# A minibinder against excinuclease ABC subunit A

The binder covers a largely helical surface of bacterial excinuclease ABC subunit A, where nonpolar side chains lie among lysines and arginines, bordered by loops and a short strand. The sequence shown may represent a single domain.

Target: MIRSFRCRDTQALFSGKPVRRFGSIARVAFRKLSLRKLAILDAAAGLNDLQIPPGNRLEPLRGDRHGQHSIRINDQFRLCFHWTEAGPEDVEIVDYH

Starting binder: MEFKDPYIDEDGNLYLPDINDDGEYEYERFDFGNTRRGRREARRQQRFYRRALRRFDRRLRRQ

The binder's helix lies across target Leu35, Arg36, Ile40 and Ala43, while its strands and their connecting loop reach target Lys32, Pro53 and Arg72. All structures and outcomes here come from computation, not from measurement. Each mutant is compared with the parent sequence, the best design up to that point, and only improvements are carried forward.

## 1. Y25Q+L53W

Y25Q+L53W has no appreciable predicted effect on binding. Binder Tyr25 only grazes target Lys32 and Arg36, and glutamine finds no lasting partner. On the binder helix, tryptophan rests against target Arg36 as Leu53 does, so the extra bulk appears to add little.

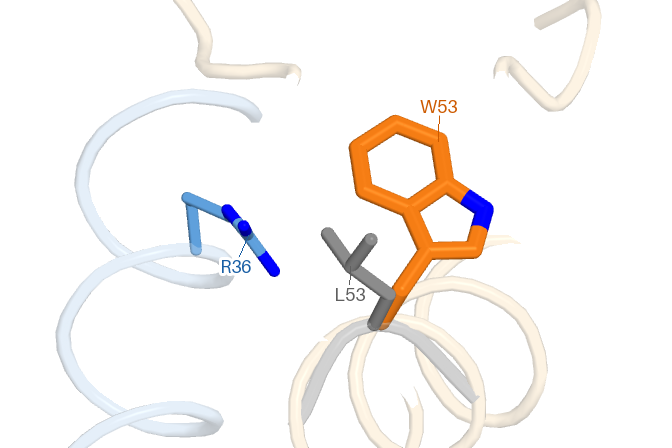
L53W beside target Arg36, with the old side chain gray, the new one orange and the target blue. Throughout, dashed lines are the polar contacts of just the one model drawn; the discussion ignores those that don't recur across predictions.

## 2. F48V+R55N

With F48V+R55N, the binder is predicted to underperform the parent sequence. Binder Phe48 covers target Ala43, Ala44 and Asp49, while binder Arg55 forms a salt bridge and a hydrogen bond with target Asp42. Both shorter replacements scarcely reach these partners, and either loss could be responsible.

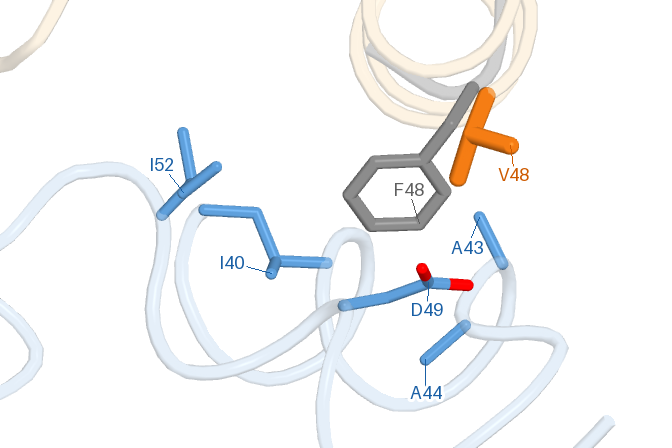
F48V with target Ala43, Ala44 and Asp49.

## 3. Y49F+L60F

If Y49F+L60F is applied, predicted binding falls sharply. Both helix positions keep their partners, with Phe49 adding target Ile52 and Phe60 adding target Lys32. Elsewhere, binder Asp21 leaves target Asn74 and binder Leu53 leaves target Arg36. These shifts do not readily explain so large a fall.

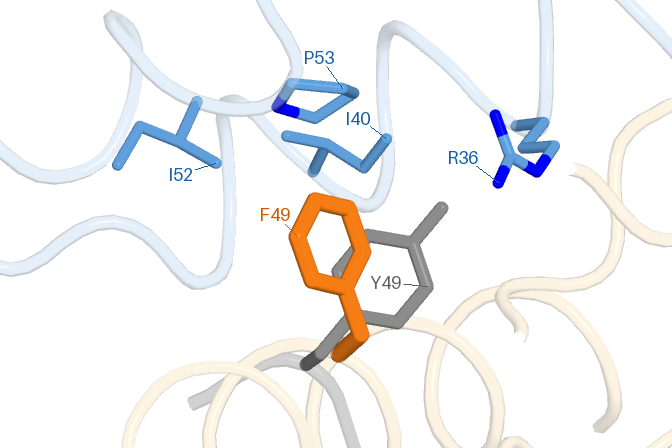
Y49F with target Arg36, Ile40, Ile52 and Pro53.

## 4. I19L+F56Y

I19L+F56Y is computed to be favorable, and the mutant becomes the parent sequence. On the binder strand, Leu19 retains target Lys32 and Arg36 but releases Leu33. On the helix, Tyr56 retains target Lys32, Leu35 and Arg36. Binder Tyr25 gains a hydrogen bond to that arginine, suggesting a better fit around it, though neither mutation can be credited alone.

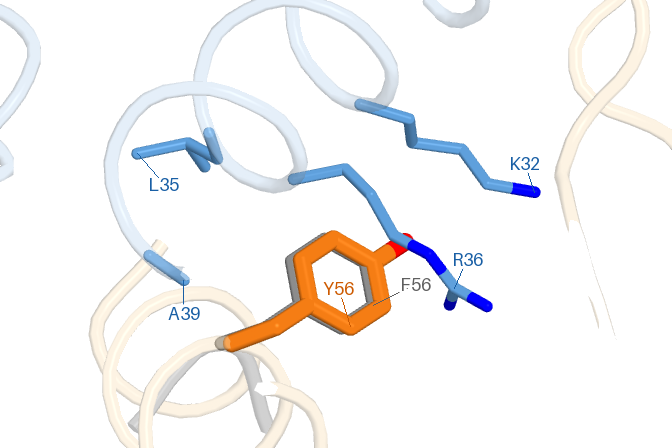
F56Y with target Lys32, Leu35 and Arg36.

## 5. A52K

The A52K mutant is predicted to fall far short of the parent sequence. Binder Ala52 sits against target Ile40, whereas lysine lies against target Ala43. Despite new contacts elsewhere, binder Tyr25 and Tyr49 lose their hydrogen bonds to target Arg36. A long, charged side chain probably fits poorly where the helices meet.

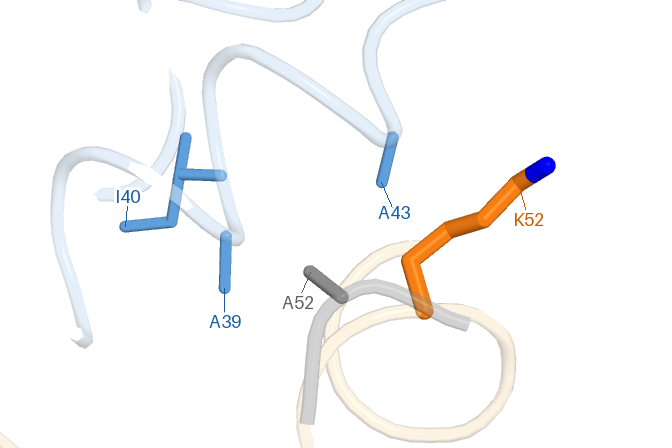
A52K with target Ala39, Ile40 and Ala43.

## 6. R59L

If R59L is introduced, binding is expected to stay flat. Late in the binder helix, Arg59 touches target Phe14 and hydrogen-bonds to its backbone. Leucine instead spans target Phe14, Leu35 and Ala39, while binder Arg62 takes over the hydrogen bond. The exchange appears even, and the mutation is set aside.

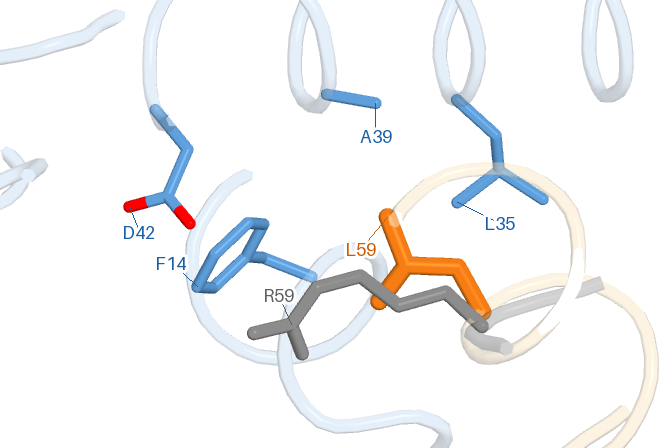
R59L with target Phe14, Leu35 and Ala39.

## 7. L19D

L19D is predicted to be strongly unfavorable. Binder Leu19 lies against target Lys32 and Arg36, but the mutant cannot be placed reliably, so its contacts are unknown. Although those neighbors are positive, this position probably recognizes their hydrocarbon stems, which suit a carboxylate poorly.

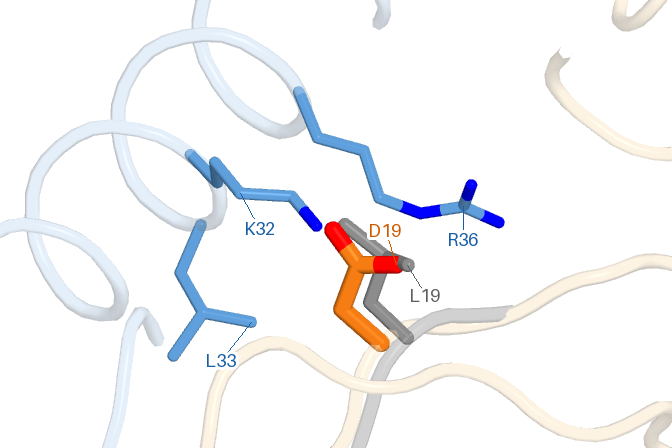
L19D with target Lys32, Leu33 and Arg36.

## 8. L19K

Assessed with L19K, the modelled binder performs far below the parent sequence. Again no dependable arrangement emerges. Lysine may be repelled by target Lys32 and Arg36, but the failure of both charges points more simply to a need for leucine's nonpolar packing.

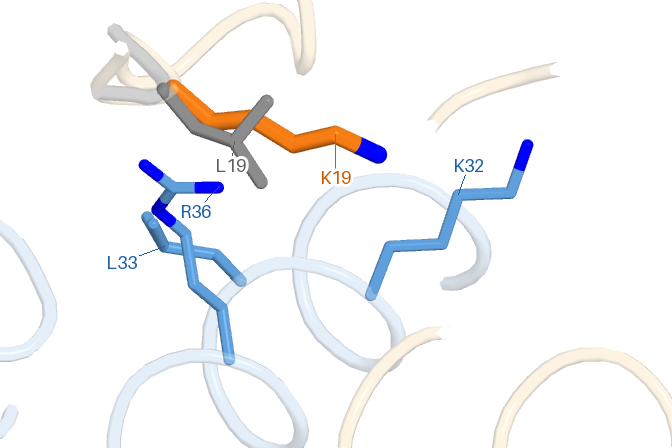
L19K with target Lys32, Leu33 and Arg36.

## 9. F30V

If F30V is applied, predicted binding goes up, and the mutation joins the parent sequence. On the binder's third strand, Phe30 contacts target Ile52 and Pro54, while valine keeps only Pro54. Binder Glu28 now meets target Pro53, so the smaller residue may let the strand settle against this loop.

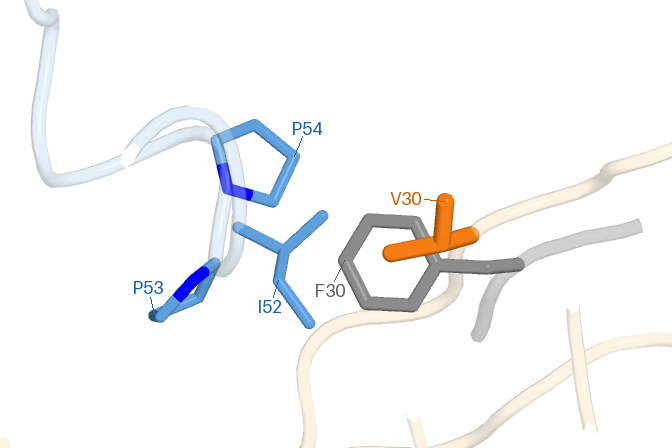
F30V with target Ile52, Pro53 and Pro54.

## 10. D21N+E28N

D21N+E28N is computed to be unfavorable. Replacing binder Asp21 removes a salt bridge to target Arg72, although it also removes a like charge near target Asp75. Replacing binder Glu28 loosens contact with target Pro53 and forfeits a hydrogen bond to the backbone of target Gly55. Binder Gly23 also loses its backbone hydrogen bond to target Lys32. Either mutation may bear the cost.

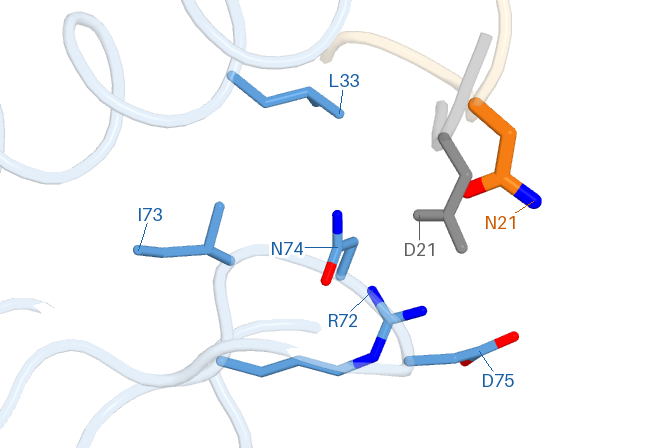
D21N with target Arg72, Asn74 and Asp75.

## 11. E28Y+Y49E

With E28Y+Y49E, the binder is predicted to trail the parent sequence by a wide margin. Binder Tyr28 loses glutamate's hold on target Pro53 and Gly55. Binder Glu49 swaps tyrosine's hydrogen bond to target Arg36 for a salt bridge, but abandons target Ile40 and Pro53. The new charge pair apparently cannot repay the combined losses.

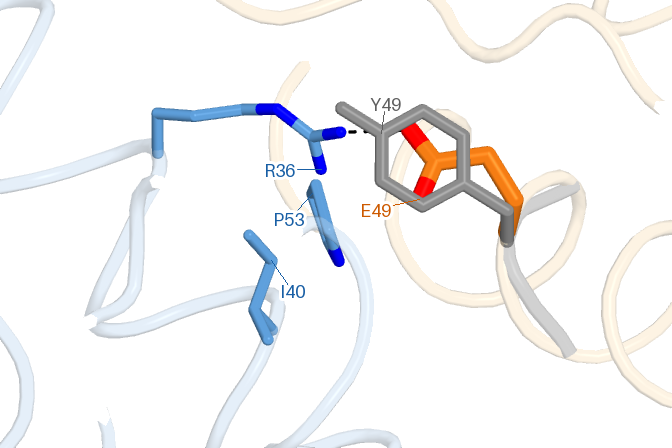
Y49E with target Arg36, Ile40 and Pro53.

## 12. E28I

If E28I is introduced, binding is expected to go down. Isoleucine covers target Pro53 and Pro54, but its side chain cannot hydrogen-bond to target Gly55. Although other contacts form, target Arg36 loses its bonds to binder Pro17 and Asp18. Glutamate's reach and polarity may together help align the strands.

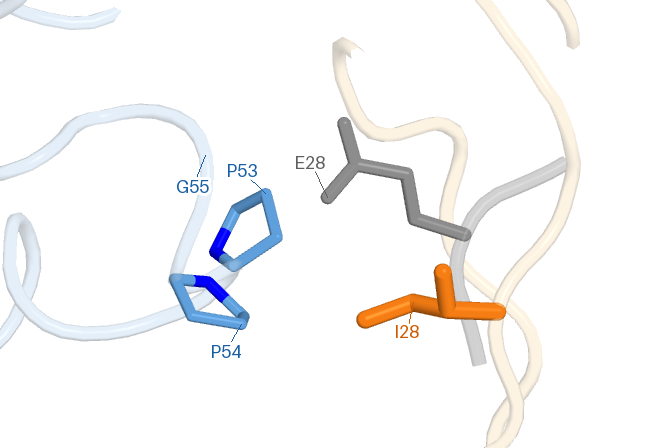
E28I with target Pro53, Pro54 and Gly55.

## 13. Y25F

Y25F is predicted to be unfavorable. Binder Tyr25 leans on target Arg36 and hydrogen-bonds to it, whereas phenylalanine merely brushes it. Binder Leu16, Asp18 and Gly23 also lose contacts with target Ile52, Pro53 and Lys32, respectively. The cost may lie in this wider loosening more than in the tyrosine's own bond.

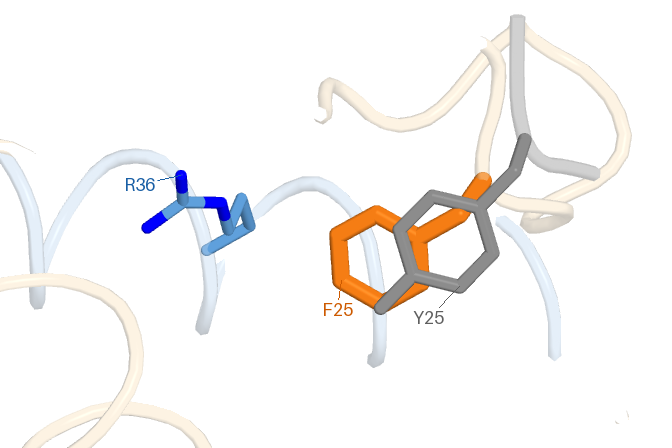
Y25F with target Arg36.

## 14. F48L+L60A

Assessed with F48L+L60A, the modelled binder performs like the parent sequence. Binder Leu48 keeps target Ala44 and Asp49 while giving up Ala43 and Ile52, which may preserve enough of the ring's coverage. Binder Leu60 only skims target Lys32 and Leu35, so alanine has little to lose.

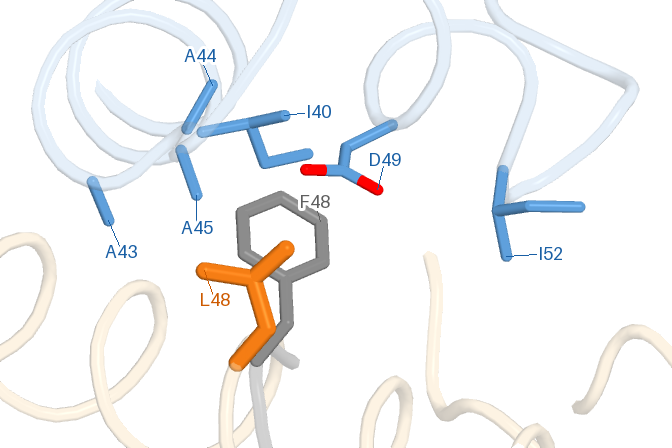
F48L with target Ala43, Ala44, Asp49 and Ile52.

## 15. Y25V

If Y25V is applied, predicted binding stays level. Valine gives up tyrosine's hold on target Arg36 and makes no stable contact, so that hydrogen bond seems dispensable. The strand contacts lost with Y25F survive here, which may explain the difference.

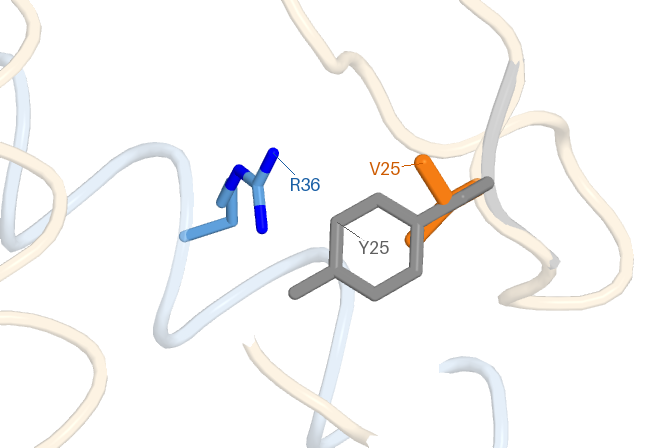
Y25V with target Arg36.

## 16. D18F+L60M

D18F+L60M is computed to be highly unfavorable. Binder Asp18 pairs with target Arg36 and touches target Pro53, while phenylalanine only grazes the arginine, and neighboring strand and loop contacts lapse. Binder Met60 remains as peripheral as leucine. The contacts cast suspicion on D18F, but the pair does not isolate it.

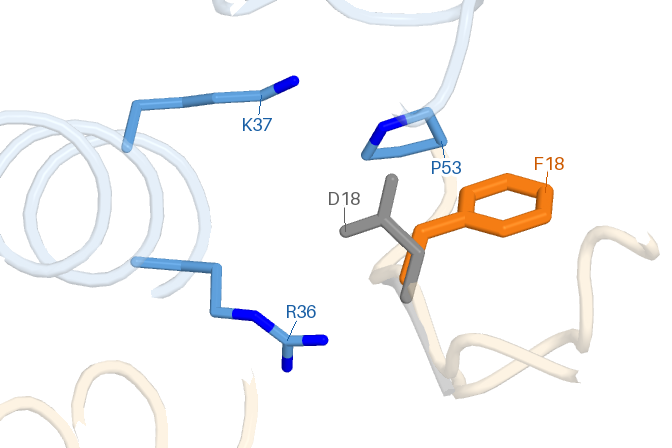
D18F with target Arg36, Lys37 and Pro53.

## 17. D5Q+R59L

With D5Q+R59L, the binder is predicted to outperform the parent sequence, and both mutations are kept. Binder Leu59 extends arginine's contact with target Phe14 to Leu35 and Ala39. Binder Arg55 also gains target Ala39, and binder Glu28 gains target Pro54. Loop position 5 has no persistent target contact before or after. Since R59L alone is neutral in an earlier parent, the source of the gain remains uncertain.

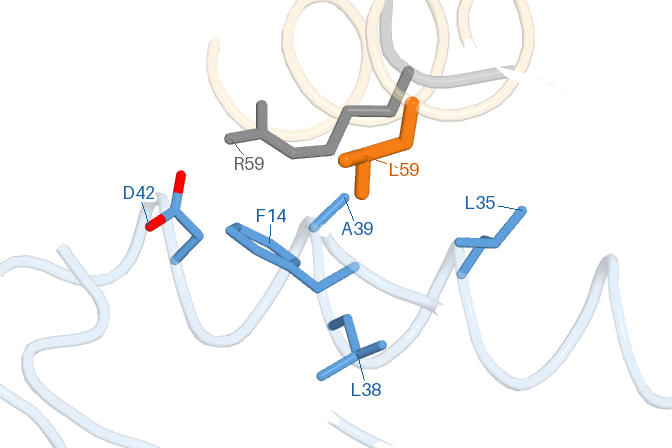
R59L with target Phe14, Leu35, Leu38 and Ala39.

## 18. D22E+Y56M

If D22E+Y56M is introduced, binding is expected to drop steeply. Either acid at binder loop position 22 hardly reaches target Ala29. Binder Met56 keeps target Arg36 but loses tyrosine's contact with Leu35. Binder Tyr49 also leaves target Ile40, and binder Glu28 leaves target Pro53 and Pro54. A ring at position 56 may brace the interface, though D22E could contribute to the drop.

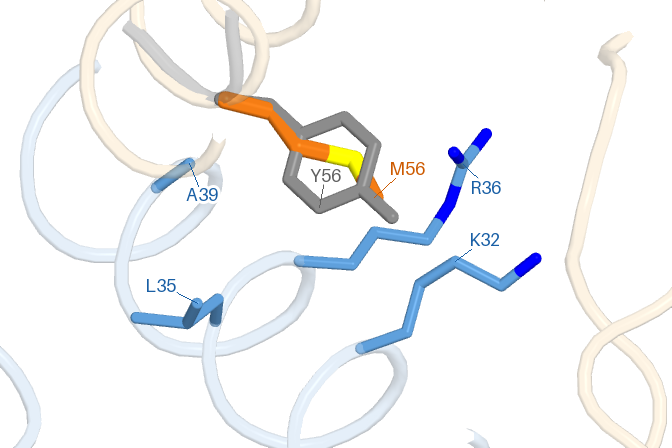
Y56M with target Lys32, Leu35, Arg36 and Ala39.

## What the target asks of a binder

The best design carries D5Q+I19L+F30V+F56Y+R59L. It is predicted to bind far better than the starting sequence, with a confidently modelled interface.

Final binder: MEFKQPYIDEDGNLYLPDLNDDGEYEYERVDFGNTRRGRREARRQQRFYRRALRRYDRLLRRQ

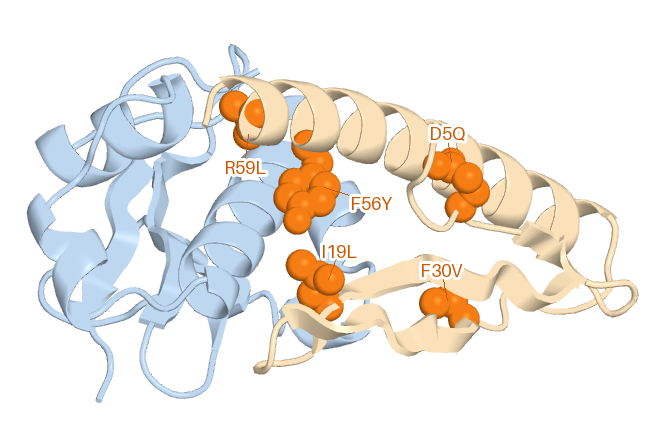
The final complex, with the target pale blue, the binder pale orange and side chains that differ from the start as orange spheres.

The predictions favor a binder that surrounds target Arg36 with both strand and helix. On the binder's strands, they favor nonpolar leucine at 19 against target Lys32, Leu33 and Arg36, glutamate at 28 beside target Pro53 and Gly55, and valine over phenylalanine at 30. Paired mutations suggest keeping binder Asp18 and Asp21 opposite target Arg36 and Arg72.

On the binder helix, the predictions favor a small alanine at 52 against target Ile40. Less certainly, because the evidence comes from pairs, they favor a sizable hydrophobic residue at 48, tyrosines at 49 and 56, arginine at 55 facing target Asp42, and leucine at 59 beside target Phe14.

They argue against either charge at binder position 19, lysine at 52, isoleucine at 28 and phenylalanine at 25, although valine is tolerated at 25. Across this surface, a complementary charge appears to be a poor substitute for close nonpolar packing.